Mutational series of a minibinder against the Neisseria-independent target CyaY from Neorickettsia

The target was the CyaY protein from Neorickettsia.

Target sequence: MAGNRLRKQRMKRWCYIWPRGFPWIFLHAMNSEIHFAKLSAVVFDEIVALAGRSPLCDEYDCNEGVVELFLRQGAFLIVGKADLGEIWVSSLAIGAERFYLDDGKRFVNKSGEEIVSWIKKILQL

Starting binder sequence: SREQRELEEHIAIAQGAVQEVIRTGGSRRAKRRATRIILEGIALFPDSPEARRRLDALLEEIAAQ

Predicted structure:
Amino acid sequence: MAGNRLRKQRMKRWCYIWPRGFPWIFLHAMNSEIHFAKLSAVVFDEIVALAGRSPLCDEYDCNEGVVELFLRQGAFLIVGKADLGEIWVSSLAIGAERFYLDDGKRFVNKSGEEIVSWIKKILQL
Amino acid sequence: SREQRELEEHIAIAQGAVQEVIRTGGSRRAKRRATRIILEGIALFPDSPEARRRLDALLEEIAAQ
Repeated sequence: MAGNRLRKQRMKRWCYIWPRGFPWIFLHAMNSEIHFAKLSAVVFDEIVALAGRSPLCDEYDCNEGVVELFLRQGAFLIVGKADLGEIWVSSLAIGAERFYLDDGKRFVNKSGEEIVSWIKKILQL
Repeated sequence: SREQRELEEHIAIAQGAVQEVIRTGGSRRAKRRATRIILEGIALFPDSPEARRRLDALLEEIAAQ
């Protein structure tokens, strides 16, 4: 009964036609969040693919802007913050790491490391 | 302070989730939910050593189950 929740996720809200009649200023704000949603979805898909390849990752779960990785060394939480244009990572071992949208194309931390490359190190790939 | 009240609210939620772990005898679903709530707290209060100590203690409680 609980075994199919990942496969039967509802369609992403971003795939539906947006309401007509929105003021132009609200449409601009929504376009920024749509841009974040598209870029972050690619990042989350890449992270999930890496998790599936890593012998350190026992299980993972991905649901609407949140990825949970259950590694031998502990759990990692990865959360998209569309209002900030950021992706946040937390774990017991590492604490918190925040990744910022750089030049509208990539998510990088304060050291300039891109999030997928950073996650590869955590997964030892 | 506002940050302290927000921390206390989050800790209360996390404590409730840990009590659910205890009540269910360490069920996998309850452990995962509590862990997620605790890690959300670590992300929300990254610069608070108090928050980190309290959240780490809750994770240790889960591990003991």

All structures and changes in binding described here were computed, and none was measured.

Round 1 tested I42Q in helix 2 of the binder, where Ile42 rested against Ser90 and Gly95 of the target. Predicted affinity fell sharply, and the starting sequence remained the working design. The variant could not be placed reliably on the target. A polar amide was probably a poor substitute for a hydrocarbon side chain in this closely packed spot, since burying it requires shedding water.

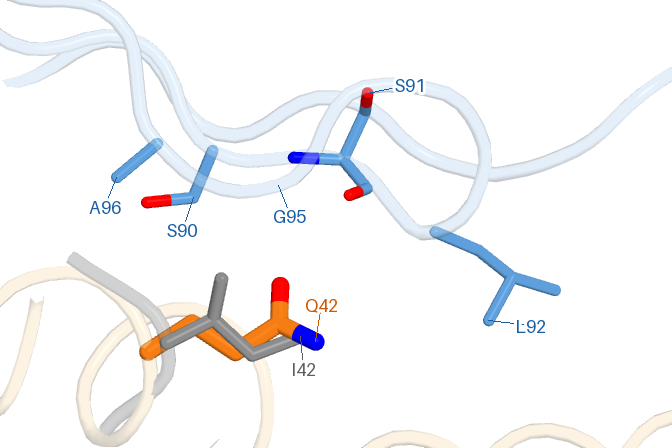
I42Q near target Ser90, Ser91, Leu92, Gly95 and Ala96, with the old side chain in gray, the new one in orange and target residues in blue. Here and below, any dashes link polar atoms that lie close in one sampled model; a bond that most other predictions lack is treated as absent in the text.

In round 2, L44M replaced a helix 2 leucine that only grazed target Trp88 and Arg98. The modelled interaction became stronger, and the mutation was kept. Met44 was just as peripheral, but binder Leu39, Ala43 and Pro46 gained packing against target Ser90, Trp88 and Arg98, respectively. The flexible, unbranched methionine may have let its neighbours settle closer to the target.

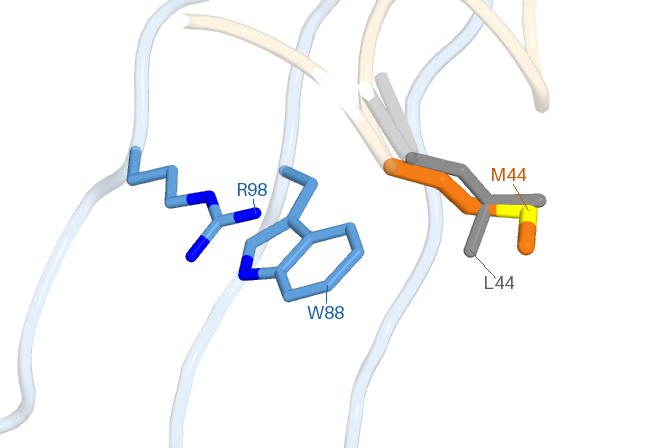
L44M beside target Trp88 and Arg98.

Round 3 introduced T35R in helix 2, where the threonine made marginal contact with target Ala75. Predicted affinity decreased, so Thr35 stayed. Arg35 lay against Ala75 and binder Arg32 gained a salt bridge to target Glu68, but binder Leu39 and Pro46 lost contact with target Phe76 and Arg98, respectively. Accommodating the long arginine may have shifted the helix at the expense of packing elsewhere.

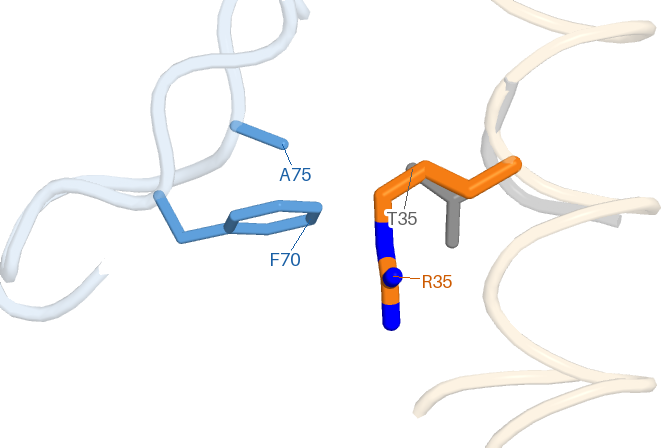
T35R with target Phe70 and Ala75.

The mutation in round 4 was A43W. In helix 2, Ala43 touched target Trp88 and formed a backbone hydrogen bond to target Arg98. The modelled interaction was much weaker, and the mutation was discarded. No dependable bound arrangement emerged. Because the binder's main chain approached the target closely here, there was probably too little room for an indole ring.

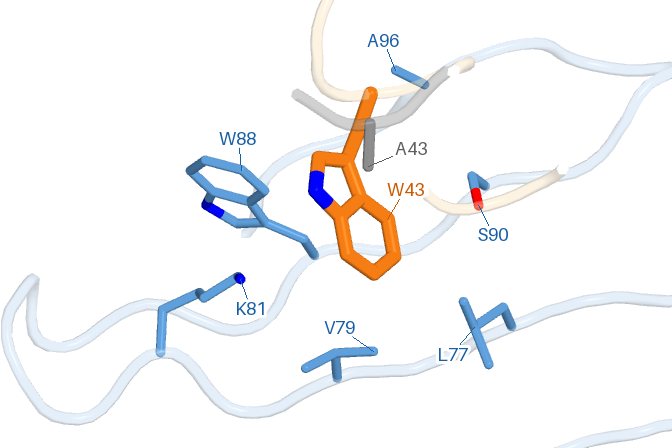
A43W among target Leu77, Val79, Lys81, Trp88, Ser90 and Ala96.

Round 5 made I62V in helix 3, at a position with no persistent target contact. Predicted affinity increased, and Val62 joined Met44 in the working design. The valine also stayed clear of the target, and the only contact change was that binder Leu39 ceased to pack against target Ser90. The contacts did not explain the gain, which might reflect packing within the binder.

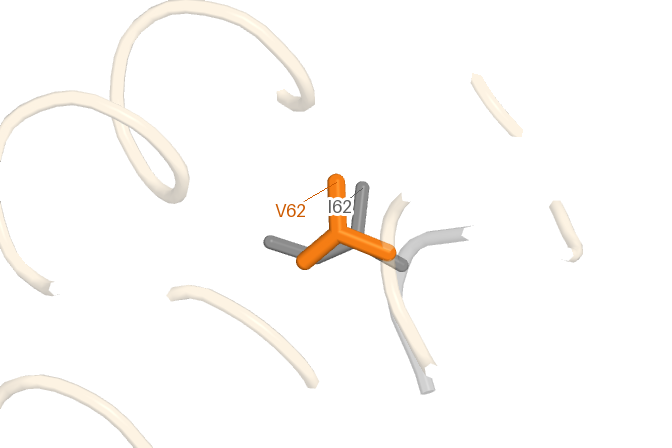
I62V, with no target residue near enough to be drawn.

Round 6 examined L39F. From helix 2, Leu39 nestled among target Ala75, Phe76, Leu77 and Ser91 and made a backbone hydrogen bond to Ser90. A large decrease in predicted affinity followed, and leucine was retained. The modelled complex was too uncertain for contacts to be assigned. As both residues are hydrophobic, shape was the likely problem, with the broad, rigid ring fitting poorly where leucine had sat.

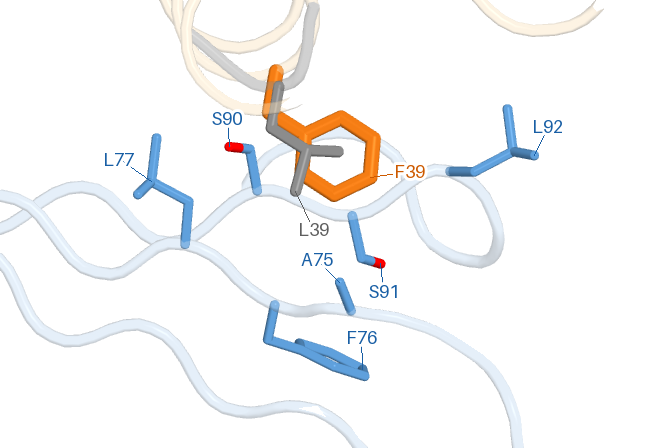
L39F amid target Ala75, Phe76, Leu77, Ser90, Ser91 and Leu92.

In round 7, R52N replaced the helix 3 arginine that donated a hydrogen bond to the backbone of target Leu92. This greatly weakened the modelled interaction and was not carried forward. Asn52 had no lasting contact with the target, and binder Pro46 came away from target Arg98. Asparagine can also donate hydrogen bonds, but it is uncharged and was probably too short to reach the loop bearing Leu92.

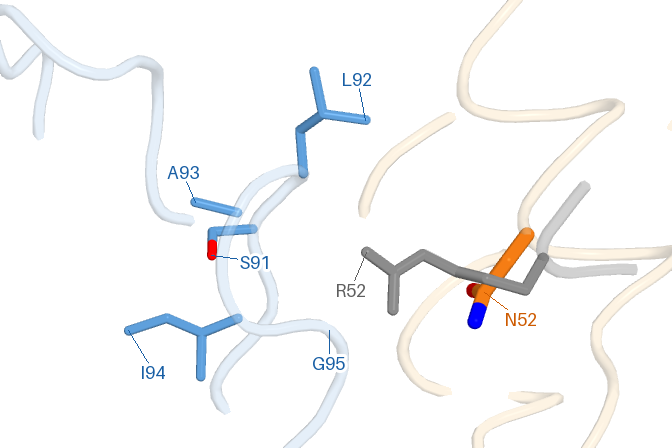
R52N and target residues Ser91 through Gly95.

Round 8 tested H10F in helix 1, where the histidine did not consistently touch the target. The modelled interaction got weaker, and His10 was kept. Phe10 did not engage the target either, although binder Leu39 regained its packing against target Ser90. These contacts offered no explanation for the loss, and an indirect effect through the binder's fold was only a possibility.

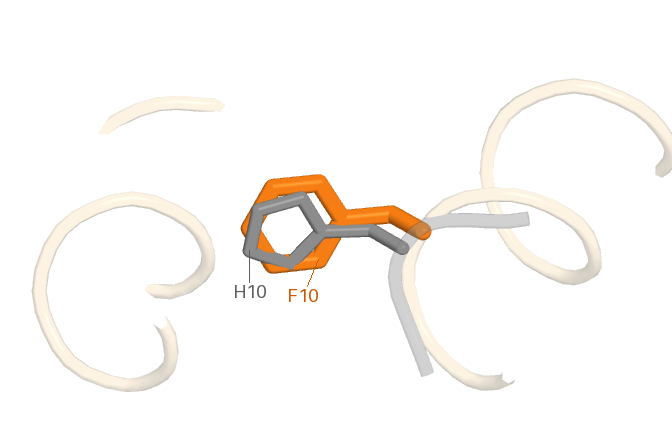
H10F, with no target residue close enough to show.

Round 9 introduced L59A, shortening a helix 3 side chain that leaned on target Leu92. Predicted affinity rose, and Ala59 was added to the working design. The alanine still touched Leu92, which now also met binder Leu39 and Ile42 while losing contact with binder Asp56. Leu39 also packed against target Ser90 again. Removing bulk plausibly allowed Leu92 to sit deeper between helices 2 and 3, among hydrophobic side chains.

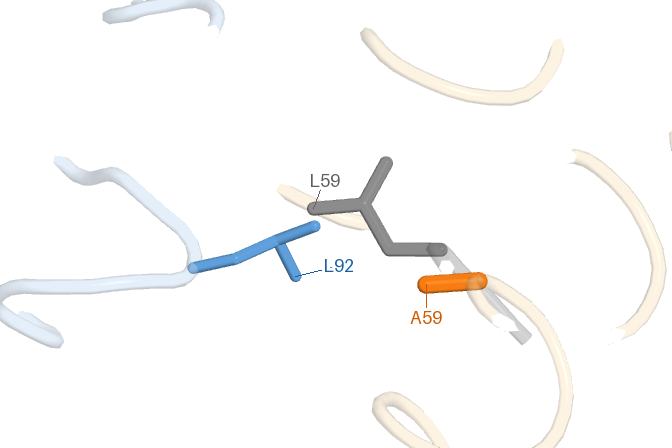
L59A next to target Leu92.

Round 10 applied A43W to the working design that now included Val62 and Ala59. Binder Ala43 still lay against target Trp88 and made its backbone hydrogen bond to Arg98. Predicted affinity dropped steeply, and alanine remained. This time the tryptophan could be placed, against target Lys81, Trp88 and Ser90, but Arg98 lost both that hydrogen bond and its contact with binder Pro46. The ring seemed to prop this end of the helix away from the target strand.

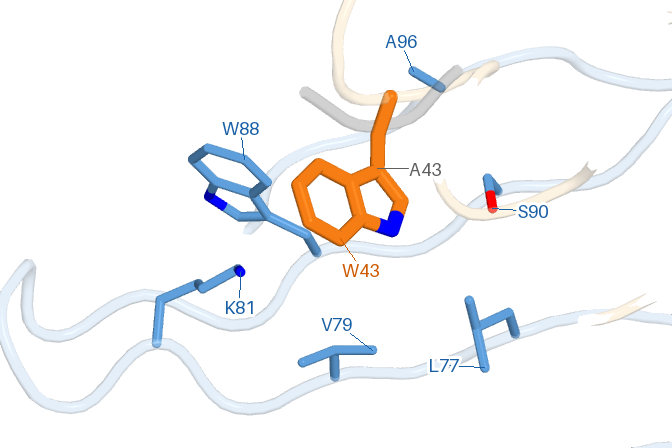
A43W shown with target Leu77, Val79, Lys81, Trp88, Ser90 and Ala96.

In round 11, E3R reversed a charge near the start of helix 1, where Glu3 had no regular partner on the target. Predicted affinity was essentially unchanged, and the working design kept Glu3. Arg3 found no partner either, suggesting that charge mattered little at this position outside the interface.

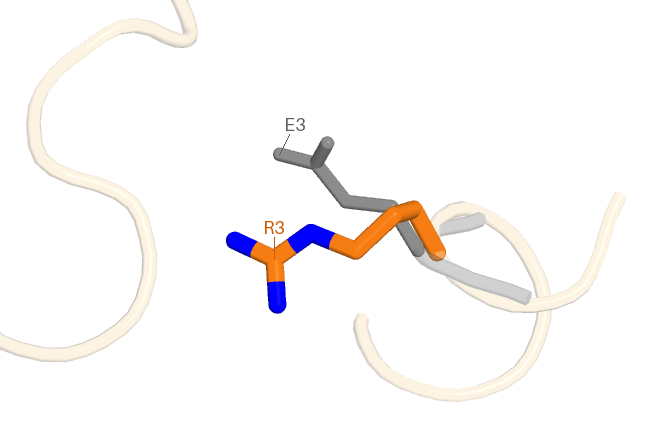
E3R, with no target residue within drawing range.

Round 12 made R36M in helix 2, where the arginine lay against target Leu77. The modelled interaction was about as strong as before, and the mutation was not adopted. Met36 touched target Glu68, Phe70 and Leu77, while binder Glu40 lost its contact with Leu77. Methionine probably stood in for the aliphatic part of arginine, and the gained and lost packing may have balanced.

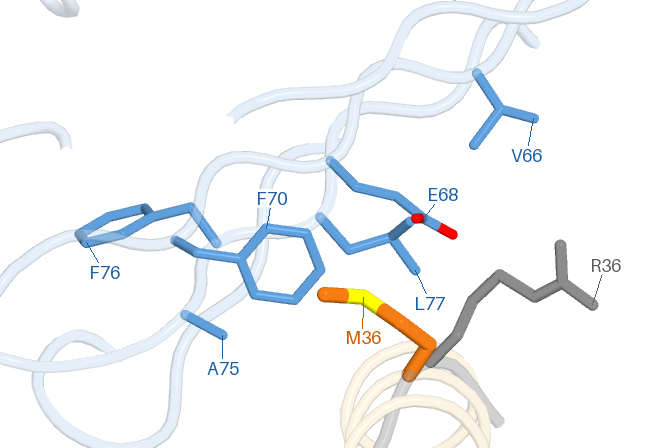
R36M facing target Val66, Glu68, Phe70, Ala75, Phe76 and Leu77.

The mutation in round 13, R28E, replaced a helix 2 arginine that formed a salt bridge with target Glu59. There was no appreciable change in predicted affinity, and Arg28 stayed. Glu28 made no stable target contact. The bridge may have been worth little, as is common for ion pairs exposed to water, particularly since binder Arg32 also paired with Glu59.

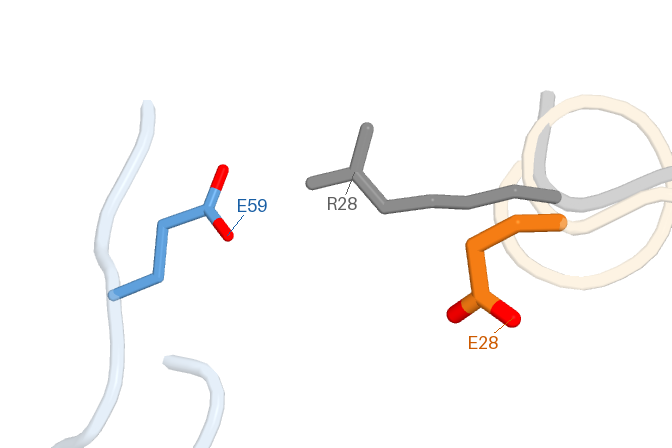
R28E near target Glu59.

Round 14 tested R52K at the helix 3 arginine that hydrogen-bonded to the backbone of target Leu92. Predicted affinity held level, leaving the working design as it was. Lys52 made the same hydrogen bond. Together with R52N, this suggested that the position needed a long, positively charged donor, though not specifically a guanidinium group. The two variants did not separate the effect of length from that of charge.

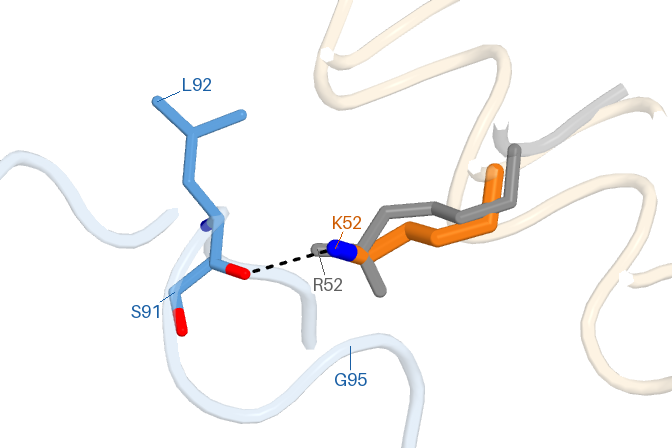
R52K beside target Ser91, Leu92 and Gly95.

In round 15, P46D altered the loop after helix 2, where the proline rested on target Arg98. The modelled interaction was neither clearly stronger nor weaker, and Pro46 was retained. Asp46 formed a salt bridge with the same arginine. Given the cost of stripping water from charged groups, the ion pair was perhaps worth about as much as the packing it replaced.

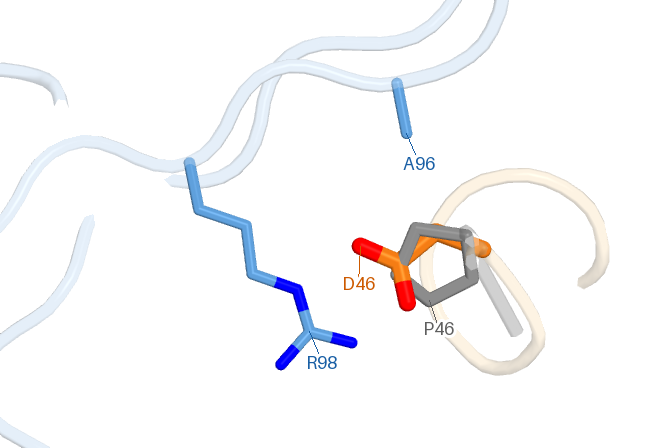
P46D with target Ala96 and Arg98.

Round 16 introduced E40V in helix 2, where the glutamate touched target Leu77. Predicted affinity stayed about the same, and the mutation was set aside. Val40 preserved the Leu77 contact, and binder Arg36 gained a salt bridge to target Glu68. Either side chain apparently supplied enough nonpolar surface to meet the leucine.

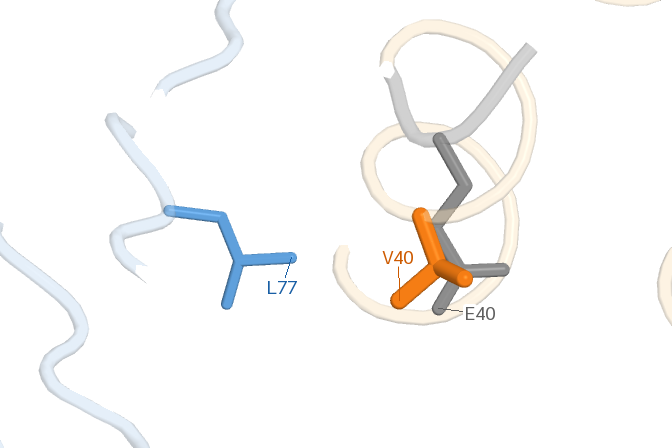
E40V alongside target Leu77.

Round 17 examined L39Y in helix 2. Leu39 was by then surrounded by target Ala75, Phe76, Leu77, Ser90, Ser91 and Leu92, with a backbone hydrogen bond to Ser90. The modelled interaction became far weaker, and leucine was kept. Tyr39 held these contacts except for Phe76, but binder Glu40 and Ile42 parted from target Leu77 and Leu92, respectively. New salt bridges, from binder Arg32 to target Asp61 and Glu68 and from binder Glu40 to target Lys81, did not compensate. As with phenylalanine, the ring was probably too bulky for the site and disturbed the surrounding packing.

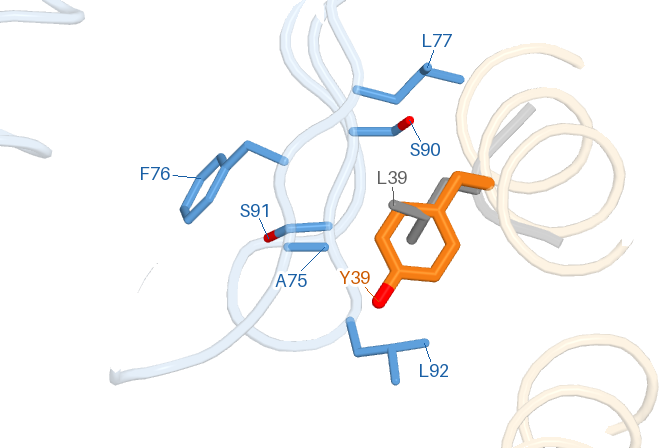
L39Y among target Ala75, Phe76, Leu77, Ser90, Ser91 and Leu92.

The best design of the series was the working design reached in round 9, carrying L44M, L59A and I62V. Its predicted affinity was much higher than that of the starting sequence. Its interface was modelled with confidence and included a backbone hydrogen bond from binder Met44 to target Arg98.

Final binder sequence: SREQRELEEHIAIAQGAVQEVIRTGGSRRAKRRATRIILEGIAMFPDSPEARRRLDALAEEVAAQ

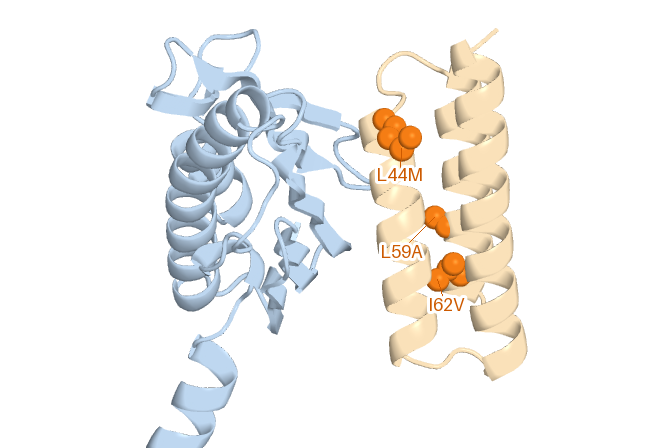
The final complex, with the target in pale blue, the binder in pale orange and side chains that differ from the start as orange spheres.

Overall, the predictions favored a binder that laid helix 2 closely across the target's strands and left room for target Leu92 between helices 2 and 3. Binder positions 39, 42, 43 and 52 appeared to carry the interface. The preferred side chains were leucine at 39, hydrophobic isoleucine at 42, a small alanine at 43 where the backbone met target Arg98, and arginine or lysine at 52 to reach the backbone of target Leu92. Alanine at 59 and methionine at 44 were each favored over leucine, and valine at 62 was favored for reasons the contacts did not reveal.

Binder positions 3, 28, 36, 40 and 46 tolerated the charge changes tried, and extra salt bridges brought no evident gain in predicted affinity. The changes to avoid most were aromatic rings at 39, tryptophan at 43, a polar amide at 42 and a short, neutral side chain at 52. Arginine at 35 and phenylalanine at 10 were also disfavored in the predictions, though less severely.